# Side-chain preferences of an antibody Fv against a Rheinheimera DUF306 protein

## The starting design and its site

The starting design was an antibody Fv modeled against the strands and adjoining loops of a DUF306 domain-containing protein from Rheinheimera.

Starting design: VH: QVQLQESGPGLVKPSQTLSLTCSFSGFSLTSRYTFVGWIRQPSGKGLEWLAHINGNDAIFYNPSLKSRLTISKDTSKNQVSLKITSVTAADTAVYFCAHLDIKLLTYKYWGQGTLVTVSS VL: DIQMTQSTSSLSASVGDRVTITCRASQSVNSFLNWYQQKPGKAVKLLIYYASKLQSGVPSRFSGSGSGTDYTLTISSLQQEDFATYFCQQVFDFPETFGQGTKLEIK

Target, possibly a single domain of the protein: MITSIRRATLLGATFSFAACQPPGLLSGQYIEVNPAGDDKALSLNFEQGSLSGFTGCNRAMGSFNIDKGELVVSQLAGTMMACSEQAMAREQAFTQFLQNKPLLSIEDKVLVLRKDDTEYRFVAQH

Predicted complex (target, then binder):
């Protein structure tokens, strides 16, 4: 019958994750990488527990915390401008995504936020 | 209606801490949509945003000054305070507090400002 | 930080003139741009928000226009009370920043 060719490779991969340490030091501005088509780039700014950004049509502000690698965002307050149906739908998707505790990682100044099959990527601004 | 008024020390010596208070009426600082902020203007110069705080304790500081700034609120007194540590002559300015309407992202209502001079 | 430049620091005009004040952002601010009026001894007054929307109670001779990086405030027929300093402010990206101001003086 079948000889197991299974190997546990978890240990080798996990060391790289230990180097992605201090989410408690999340600070500064991040701009969306390669927004689709004519979409305006999303942005996030992190400042000592406060979050602000451009969410696709509007500016939004609130509080954040990082809990076990997840970005936890308070209920956001934002501007109330009207944009195209596409921009408004994209904004709603992104703001709901932010409030669903996405997994956060930062590598080489690229912020990656992931929840389920959805991912947003941002580059740090200096 | 909505009114804001600044109070401050008038004169502060270098290296000391500057403390400012904004007393306001006509709204309460109790929701995520309402901010009170501080803006300053050195003589003959433009406006510089310093900090703002909302009813849910979201706080934002100007990054260039952040290490010296502390904003706080006292909701029961309808007051917001700003402290600036280690002041120099560059901190001499008129200091304004203002109500930020987040829905329009505008400073719609301003105090008349209070002059603070940093001098030996 | 987004730098806001008002290229003219002082501008002389007469009552009745059409006046245009310009404001340039170092990068696009997506119409998140406000205009304020400042007079000595008075509270700062919001005139225009979102580049072109007139604040309630502001006379219709004031208008705003522009997009992207280039914005203007226009006073269509200057009145005696309009001699003041005018500031633009971007509110698109943190930190929100002001132009250095344009002082409008009587000729």
């Amino acid at each position: 019958m079948i000889t197991s060719i299974r190997r546990a490779t978890l240990l080798g991969a996990t060391f790289s994750f230990a180097a992605c340490q201090p989410p408690g030091l999340l600070s500064g501005q991040y701009i969306e990488v390669n927004p689709a088509g004519d979409d305006k780039a999303l942005s996030l700014n992190f400042e000592q527990g406060s979050l602000s950004g451009f969410t696709g049509c509007n500016r939004a502000m609130g509080s954040f915390n990082i809990d076990k690698g997840e970005l936890v965002v308070s209920q956001l307050a934002g501007t109330m401008m009207a944009c195209s149906e596409q921009a408004m739908a994209r904004e709603q998707a992104f703001t709901q995504f932010l409030q669903n505790k996405p997994l956060l990682s930062i590598e080489d100044k690229v912020l990656v936020l992931r929840k389920d099959d959805t991912e947003y990527r941002f580059v740090a601004q200096h | 209606q909505v009114q804001l008024q600044e109070s401050g020390p008038g004169l502060v010596k270098p290296s000391q801490t500057l403390s400012l208070t904004c007393s306001f009426s006509g709204f309460s600082l109790t929701s995520r949509y309402t901010f009170v902020g501080w803006i300053r203007q050195p003589s003959g110069k433009g406006l510089e945003w310093l900090a703002h705080i909302n009813g849910n304790d979201a706080i934002f500081y100007n990054p260039s000054l952040k290490s010296r700034l502390t904003i706080s609120k006292d909701t029961s007194k309808n007051q917001v305070s700003l402290k600036i540590t280690s002041v120099t002559a560059a901190d001499t300015a008129v200091y304004f507090c203002a109500h930020l309407d987040i829905k329009l992202l505008t400073y719609k209502y301003w105090g008349q400002g209070t002059l603070v001079t940093v001098s030996s | 930080d987004i730098q806001m430049t008002q290229s003219t620091s002082s501008l002389s005009a007469s009552v009745g003139d059409r006046v245009t004040i310009t404001c340039r952002a170092s990068q696009s601010v997506n119409s998140f741009l406000n205009w304020y009026q400042q007079k000595p001894g008075k509270a700062v007054k919001l005139l225009i928000y979102y580049a072109s929307k007139l604040q309630s109670g502001v006379p219709s001779r004031f208008s705003g226009s522009g997009s992207g990086t280039d914005y203007t405030l226009t006073i269509s027929s200057l009145q005696q009370e309009d001699f003041a300093t005018y500031f633009c402010q971007q509110v698109f990206d943190f930190p929100e920043t002001f132009g250095q101001g344009t002082k409008l003086e009587i000729k």

All structures were modeled, so every effect on binding is a prediction rather than a measurement. Binder residues carry the prefix H: (heavy chain) or L: (light chain), target residues carry none, and numbering is sequential along each chain.

On the target's strands, Met61 was surrounded by H:Phe35, H:His52, H:Phe60 and H:Ile102, while Arg59 formed a salt bridge with L:Glu96. CDR-H1 and CDR-H3 lay along the loop from Gln75 to Met80, and light-chain aromatic residues covered Phe54 and Met81. Each variant was built on and compared with the baseline, meaning the best design up to that point.

## The heavy chain around Met61 and Ala77

The mutation H:I102M replaced a CDR-H3 isoleucine that rested against Met61, Ala77 and Gly78. It was computed to be strongly favorable and became the baseline. Methionine kept Met61 and Ala77, left Gly78 and reached Arg59 and Ala60. Its flexible, unbranched chain may have fitted between strand and loop more comfortably than isoleucine did.

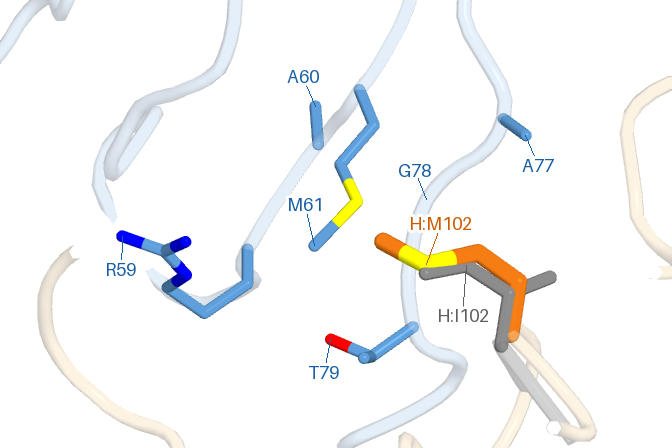
H:I102M beside Arg59, Ala60, Met61 and Ala77, with the old side chain gray, the new one orange and target residues blue. Only one of the repeated predictions is pictured each time, with dashes for its possible hydrogen bonds; the text counts only contacts that most of the models share.

In CDR-H2, H:F60Q put an amide in place of a ring that lay across Ser50, Leu51, Ser52 and Met61. The computed effect was strongly unfavorable, and phenylalanine stayed. Glutamine offered only a hydrogen bond to Ser52, probably poor compensation for the broad surface the ring had buried.

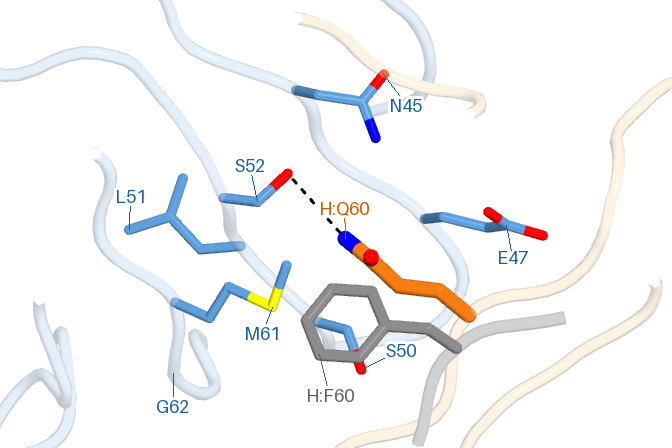
H:F60Q with Ser50, Leu51, Ser52 and Met61.

H:Tyr33 of CDR-H1 leaned on Ala77, and H:Y33D made it short and acidic. This variant was computed to be unfavorable and was set aside. Aspartate only grazed Ala77 and Gly78, although H:Met102 gained contact with Gly78. A carboxylate was presumably a poor cover for alanine's methyl group.

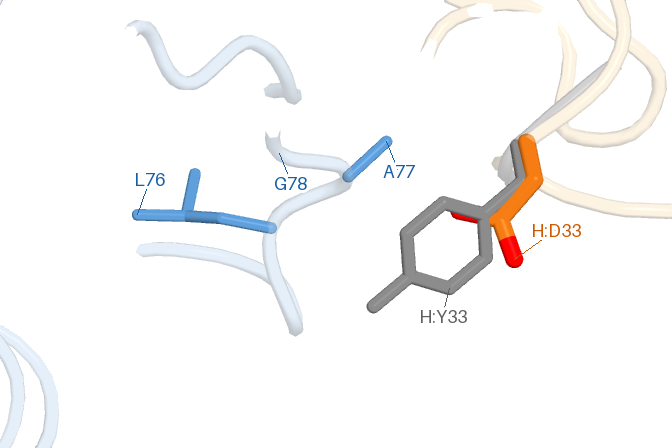
H:Y33D next to Leu76, Ala77 and Gly78.

With H:F60L, the ring spanning Ser50 to Ser52 and Met61 gave way to an aliphatic side chain. The exchange was computed to be strongly unfavorable and was dropped. Leucine touched Glu47 and Met61 but lost the stretch from Ser50 to Ser52. Together with the glutamine variant, this suggested that the position needed a broad, flat ring as well as hydrophobicity.

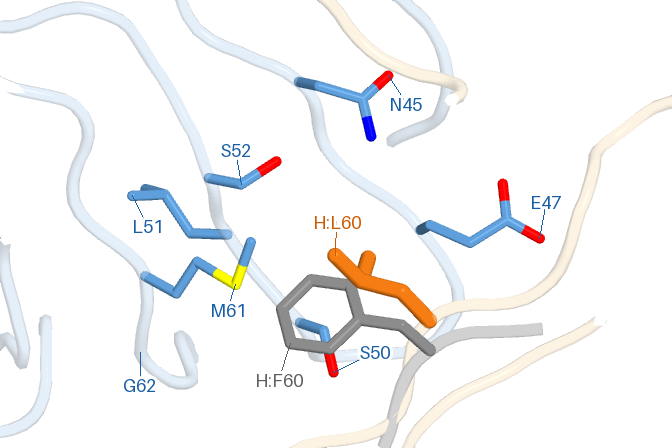
H:F60L among Glu47, Ser50, Ser52 and Met61.

## Backbone contacts with Gln29, Ser50 and Met80

In CDR-L3, L:F94V shortened a residue that contacted Asn45 and Glu47 and hydrogen-bonded through its backbone to Gln29. Computed to be neutral, it left the baseline unchanged. Valine lacked that bond and merely brushed Asn45, Ser52 and Arg59, so the original contacts seemed to contribute little.

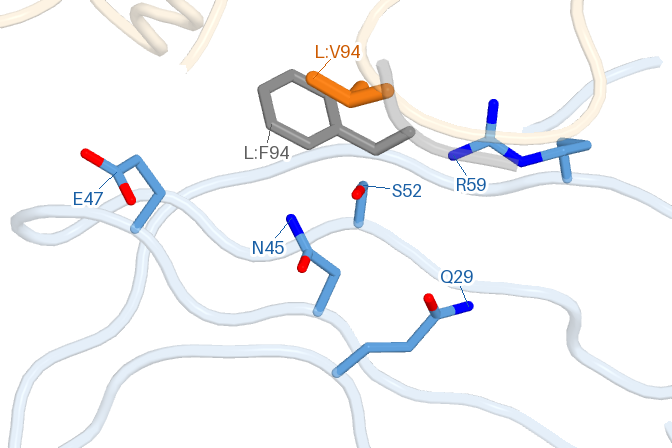
L:F94V with Gln29, Asn45, Glu47, Ser52 and Arg59.

H:I59K placed a positive charge on a CDR-H2 residue whose backbone was hydrogen-bonded to Ser50. The variant was computed to be unfavorable and was not kept. Lysine made the same bond, so the contacts did not explain the result. Possibly the β-branched isoleucine better supported an extended backbone.

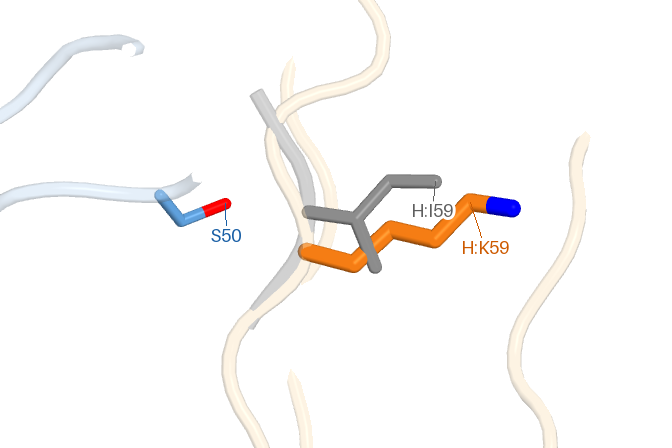
H:I59K beside Ser50.

H:Lys103 in CDR-H3 lay against Met80 and shared a backbone-to-backbone hydrogen bond with it. Shortening it through H:K103S was computed to be unfavorable, and lysine was retained. Serine preserved both interactions, and H:Asn56 even gained a hydrogen bond to Gln75, which left the penalty without an evident cause in the contacts.

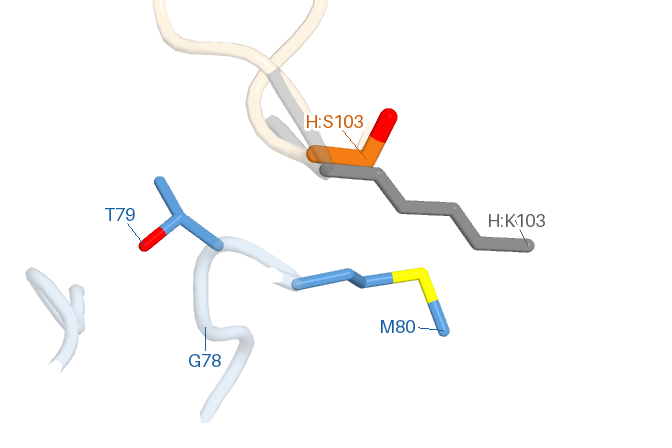
H:K103S along Gly78, Thr79 and Met80.

## The Ala77 loop and the Asn45 strand

H:M102F introduced a ring where methionine met Arg59, Ala60, Met61 and Ala77. The computed outcome was unfavorable, so methionine remained. Phenylalanine touched all the same residues and Gly78 as well. Wider contact did not mean a better fit, perhaps because the rigid ring crowded the space between strand and loop.

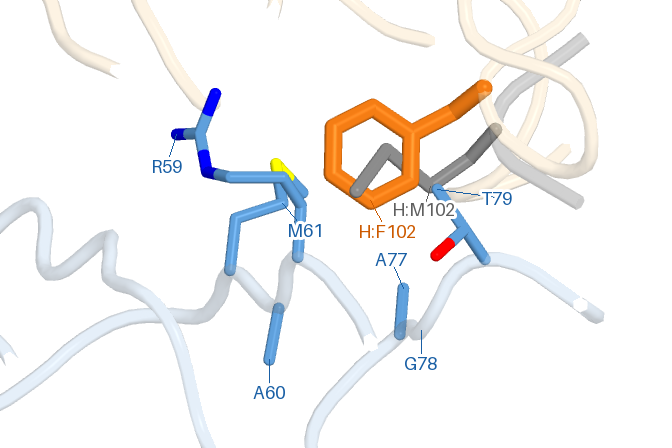
H:M102F with Arg59, Ala60, Met61, Ala77 and Gly78.

In CDR-H1, H:R32Y replaced an arginine that rested on Gln75 and Ala77 and hydrogen-bonded to Gln75 and the Leu76 backbone. It was computed to make little difference and was not adopted. Tyrosine kept the interactions with Gln75 and Ala77 and traded the bond to Leu76 for packing, which suggested that the positive charge was dispensable.

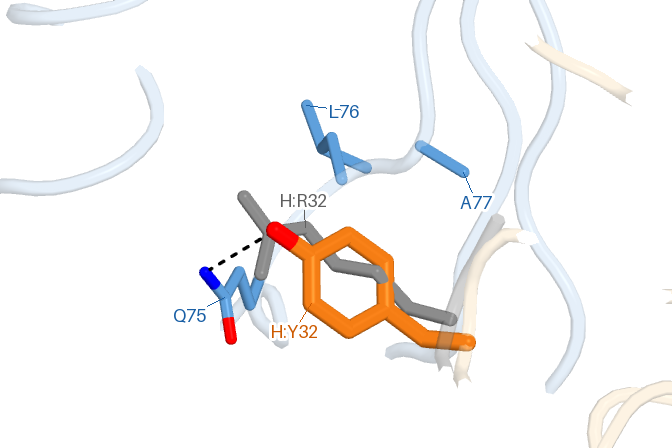
H:R32Y against Gln75, Leu76 and Ala77.

L:F94N substituted a small polar residue for the phenylalanine that adjoined Asn45 and Glu47 and bonded through its backbone to Gln29. The computed effect was neutral, and the baseline stood. Asparagine made only glancing contact with Asn45 and Glu47. Like valine, it pointed to a tolerant position.

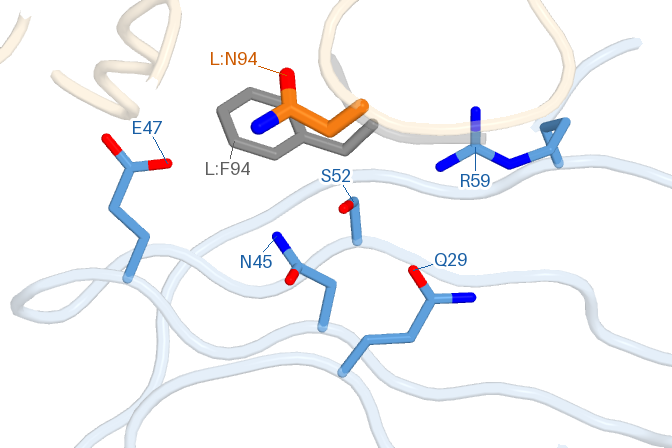
L:F94N near Gln29, Asn45 and Glu47.

## The strand at Met61 and Gly62

H:His52 of CDR-H2 sat against Met61. Its mutation to methionine, H:H52M, was computed to be favorable and joined H:I102M in the baseline. The new side chain still contacted Met61, and L:Phe94 now did so too. A pliable, nonpolar thioether probably suited the target's methionine better than a polar imidazole had.

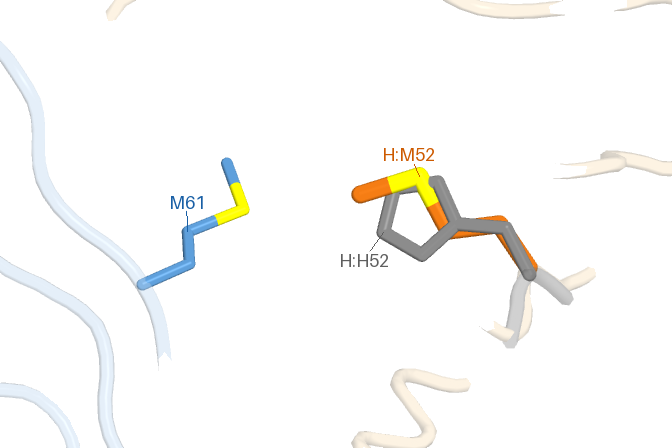
H:H52M against Met61.

H:F35W enlarged another neighbor of Met61, this one in CDR-H1. The larger ring was computed to be unfavorable and was discarded. Tryptophan still touched Met61, but a hydrogen bond from the H:Tyr61 backbone to Glu47, present in the baseline, disappeared. The extra bulk may have shifted the neighboring CDR-H2.

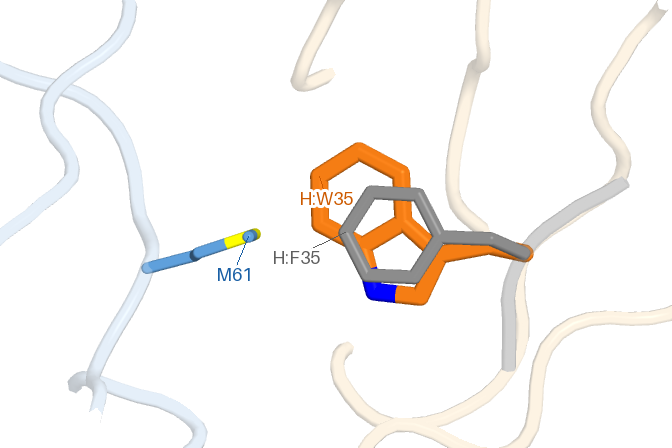
H:F35W beside Met61.

In CDR-H2, H:A58V enlarged an alanine that only skimmed Ser50 and Gly62. This mutation was computed to be favorable and was carried forward. Valine settled against Gly62. Because glycine has no side chain, it leaves the strand's backbone exposed, and the added methyl groups probably filled the space above it.

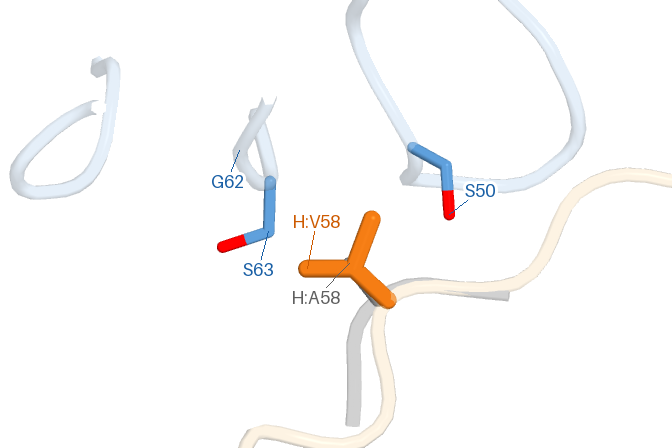
H:A58V with Ser50, Gly62 and Ser63.

## CDR-H3 along Ala77 to Met81

H:M102V shortened the methionine that contacted Arg59, Ala60, Met61 and Ala77. The variant was computed to be about level with the baseline, which kept methionine. Valine touched only Ala77 and Gly78, so reaching the strand was apparently not essential in this background. The contacts did not explain why valine matched methionine when isoleucine had not, though its smaller size or the intervening mutations might have mattered.

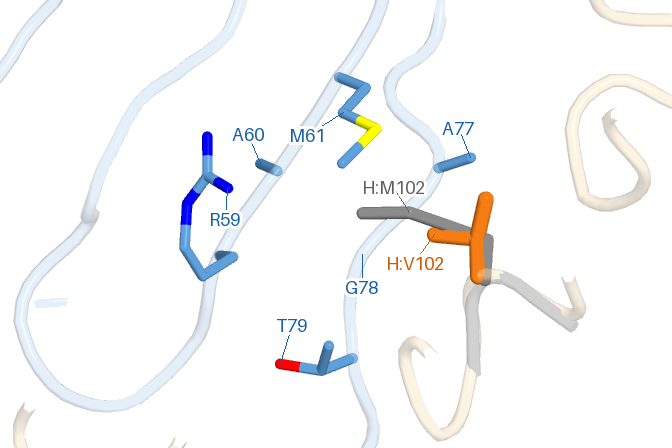
H:M102V among Arg59, Met61, Ala77 and Gly78.

H:Leu104 lay at the margin of contact with Met81, and H:L104S made it small and polar. The change was computed to be neutral and was left out. Serine lightly touched Thr79 and Met81, while Met81 gained L:Tyr49 as a partner and lost L:Phe32. The leucine had probably added little to the interface.

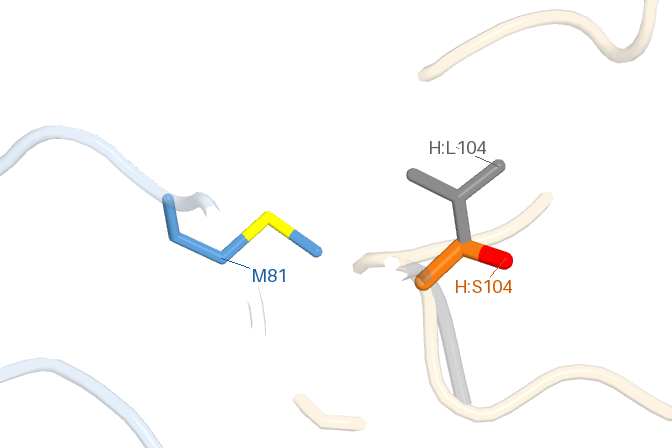
H:L104S near Met81.

H:L104V replaced the same leucine, loosely adjacent to Met81, with a β-branched residue. Computed to be neither favorable nor unfavorable, it did not alter the baseline. Valine made fuller contact with Met81, but packing from this position seemed to carry little weight.

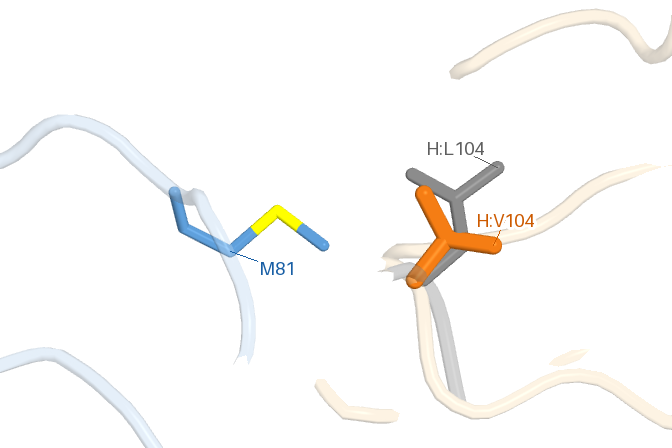
H:L104V alongside Met81.

## The resulting interface

The best design combined H:H52M+H:A58V+H:I102M with an unchanged light chain. It was computed to be far more favorable than the start, and its interface was predicted with confidence.

Final design: VH: QVQLQESGPGLVKPSQTLSLTCSFSGFSLTSRYTFVGWIRQPSGKGLEWLAMINGNDVIFYNPSLKSRLTISKDTSKNQVSLKITSVTAADTAVYFCAHLDMKLLTYKYWGQGTLVTVSS VL: DIQMTQSTSSLSASVGDRVTITCRASQSVNSFLNWYQQKPGKAVKLLIYYASKLQSGVPSRFSGSGSGTDYTLTISSLQQEDFATYFCQQVFDFPETFGQGTKLEIK

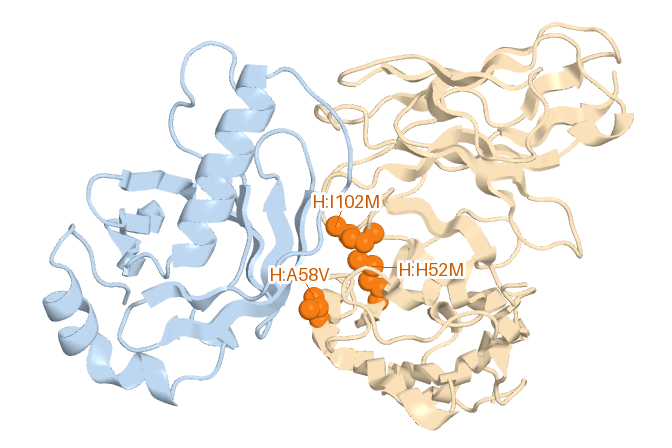
The whole final complex, with the target pale blue, the binder pale orange and the side chains that differ from the start as orange spheres.

## What the target wanted from a binder

The predictions favored a close, nonpolar enclosure of Met61 and its neighboring strands. This called for a flat aromatic ring at H:Phe60, a flexible hydrophobic chain at H:Met52, a small branched one at H:Val58 over Gly62, and phenylalanine rather than tryptophan at H:35. Between strand and loop, H:Met102 gave the largest predicted gain, although valine served about as well in the later background.

Around this core, the predictions favored keeping H:Tyr33 on Ala77, along with H:Ile59 and H:Lys103, whose side chains mattered even when their backbone hydrogen bonds survived mutation. Positions H:32, H:104 and L:94 tolerated the alternatives tried. The models argued most strongly against losing the ring at H:60, and also against an acid at H:33, lysine at H:59, serine at H:103 and added aromatic bulk at H:35 or H:102.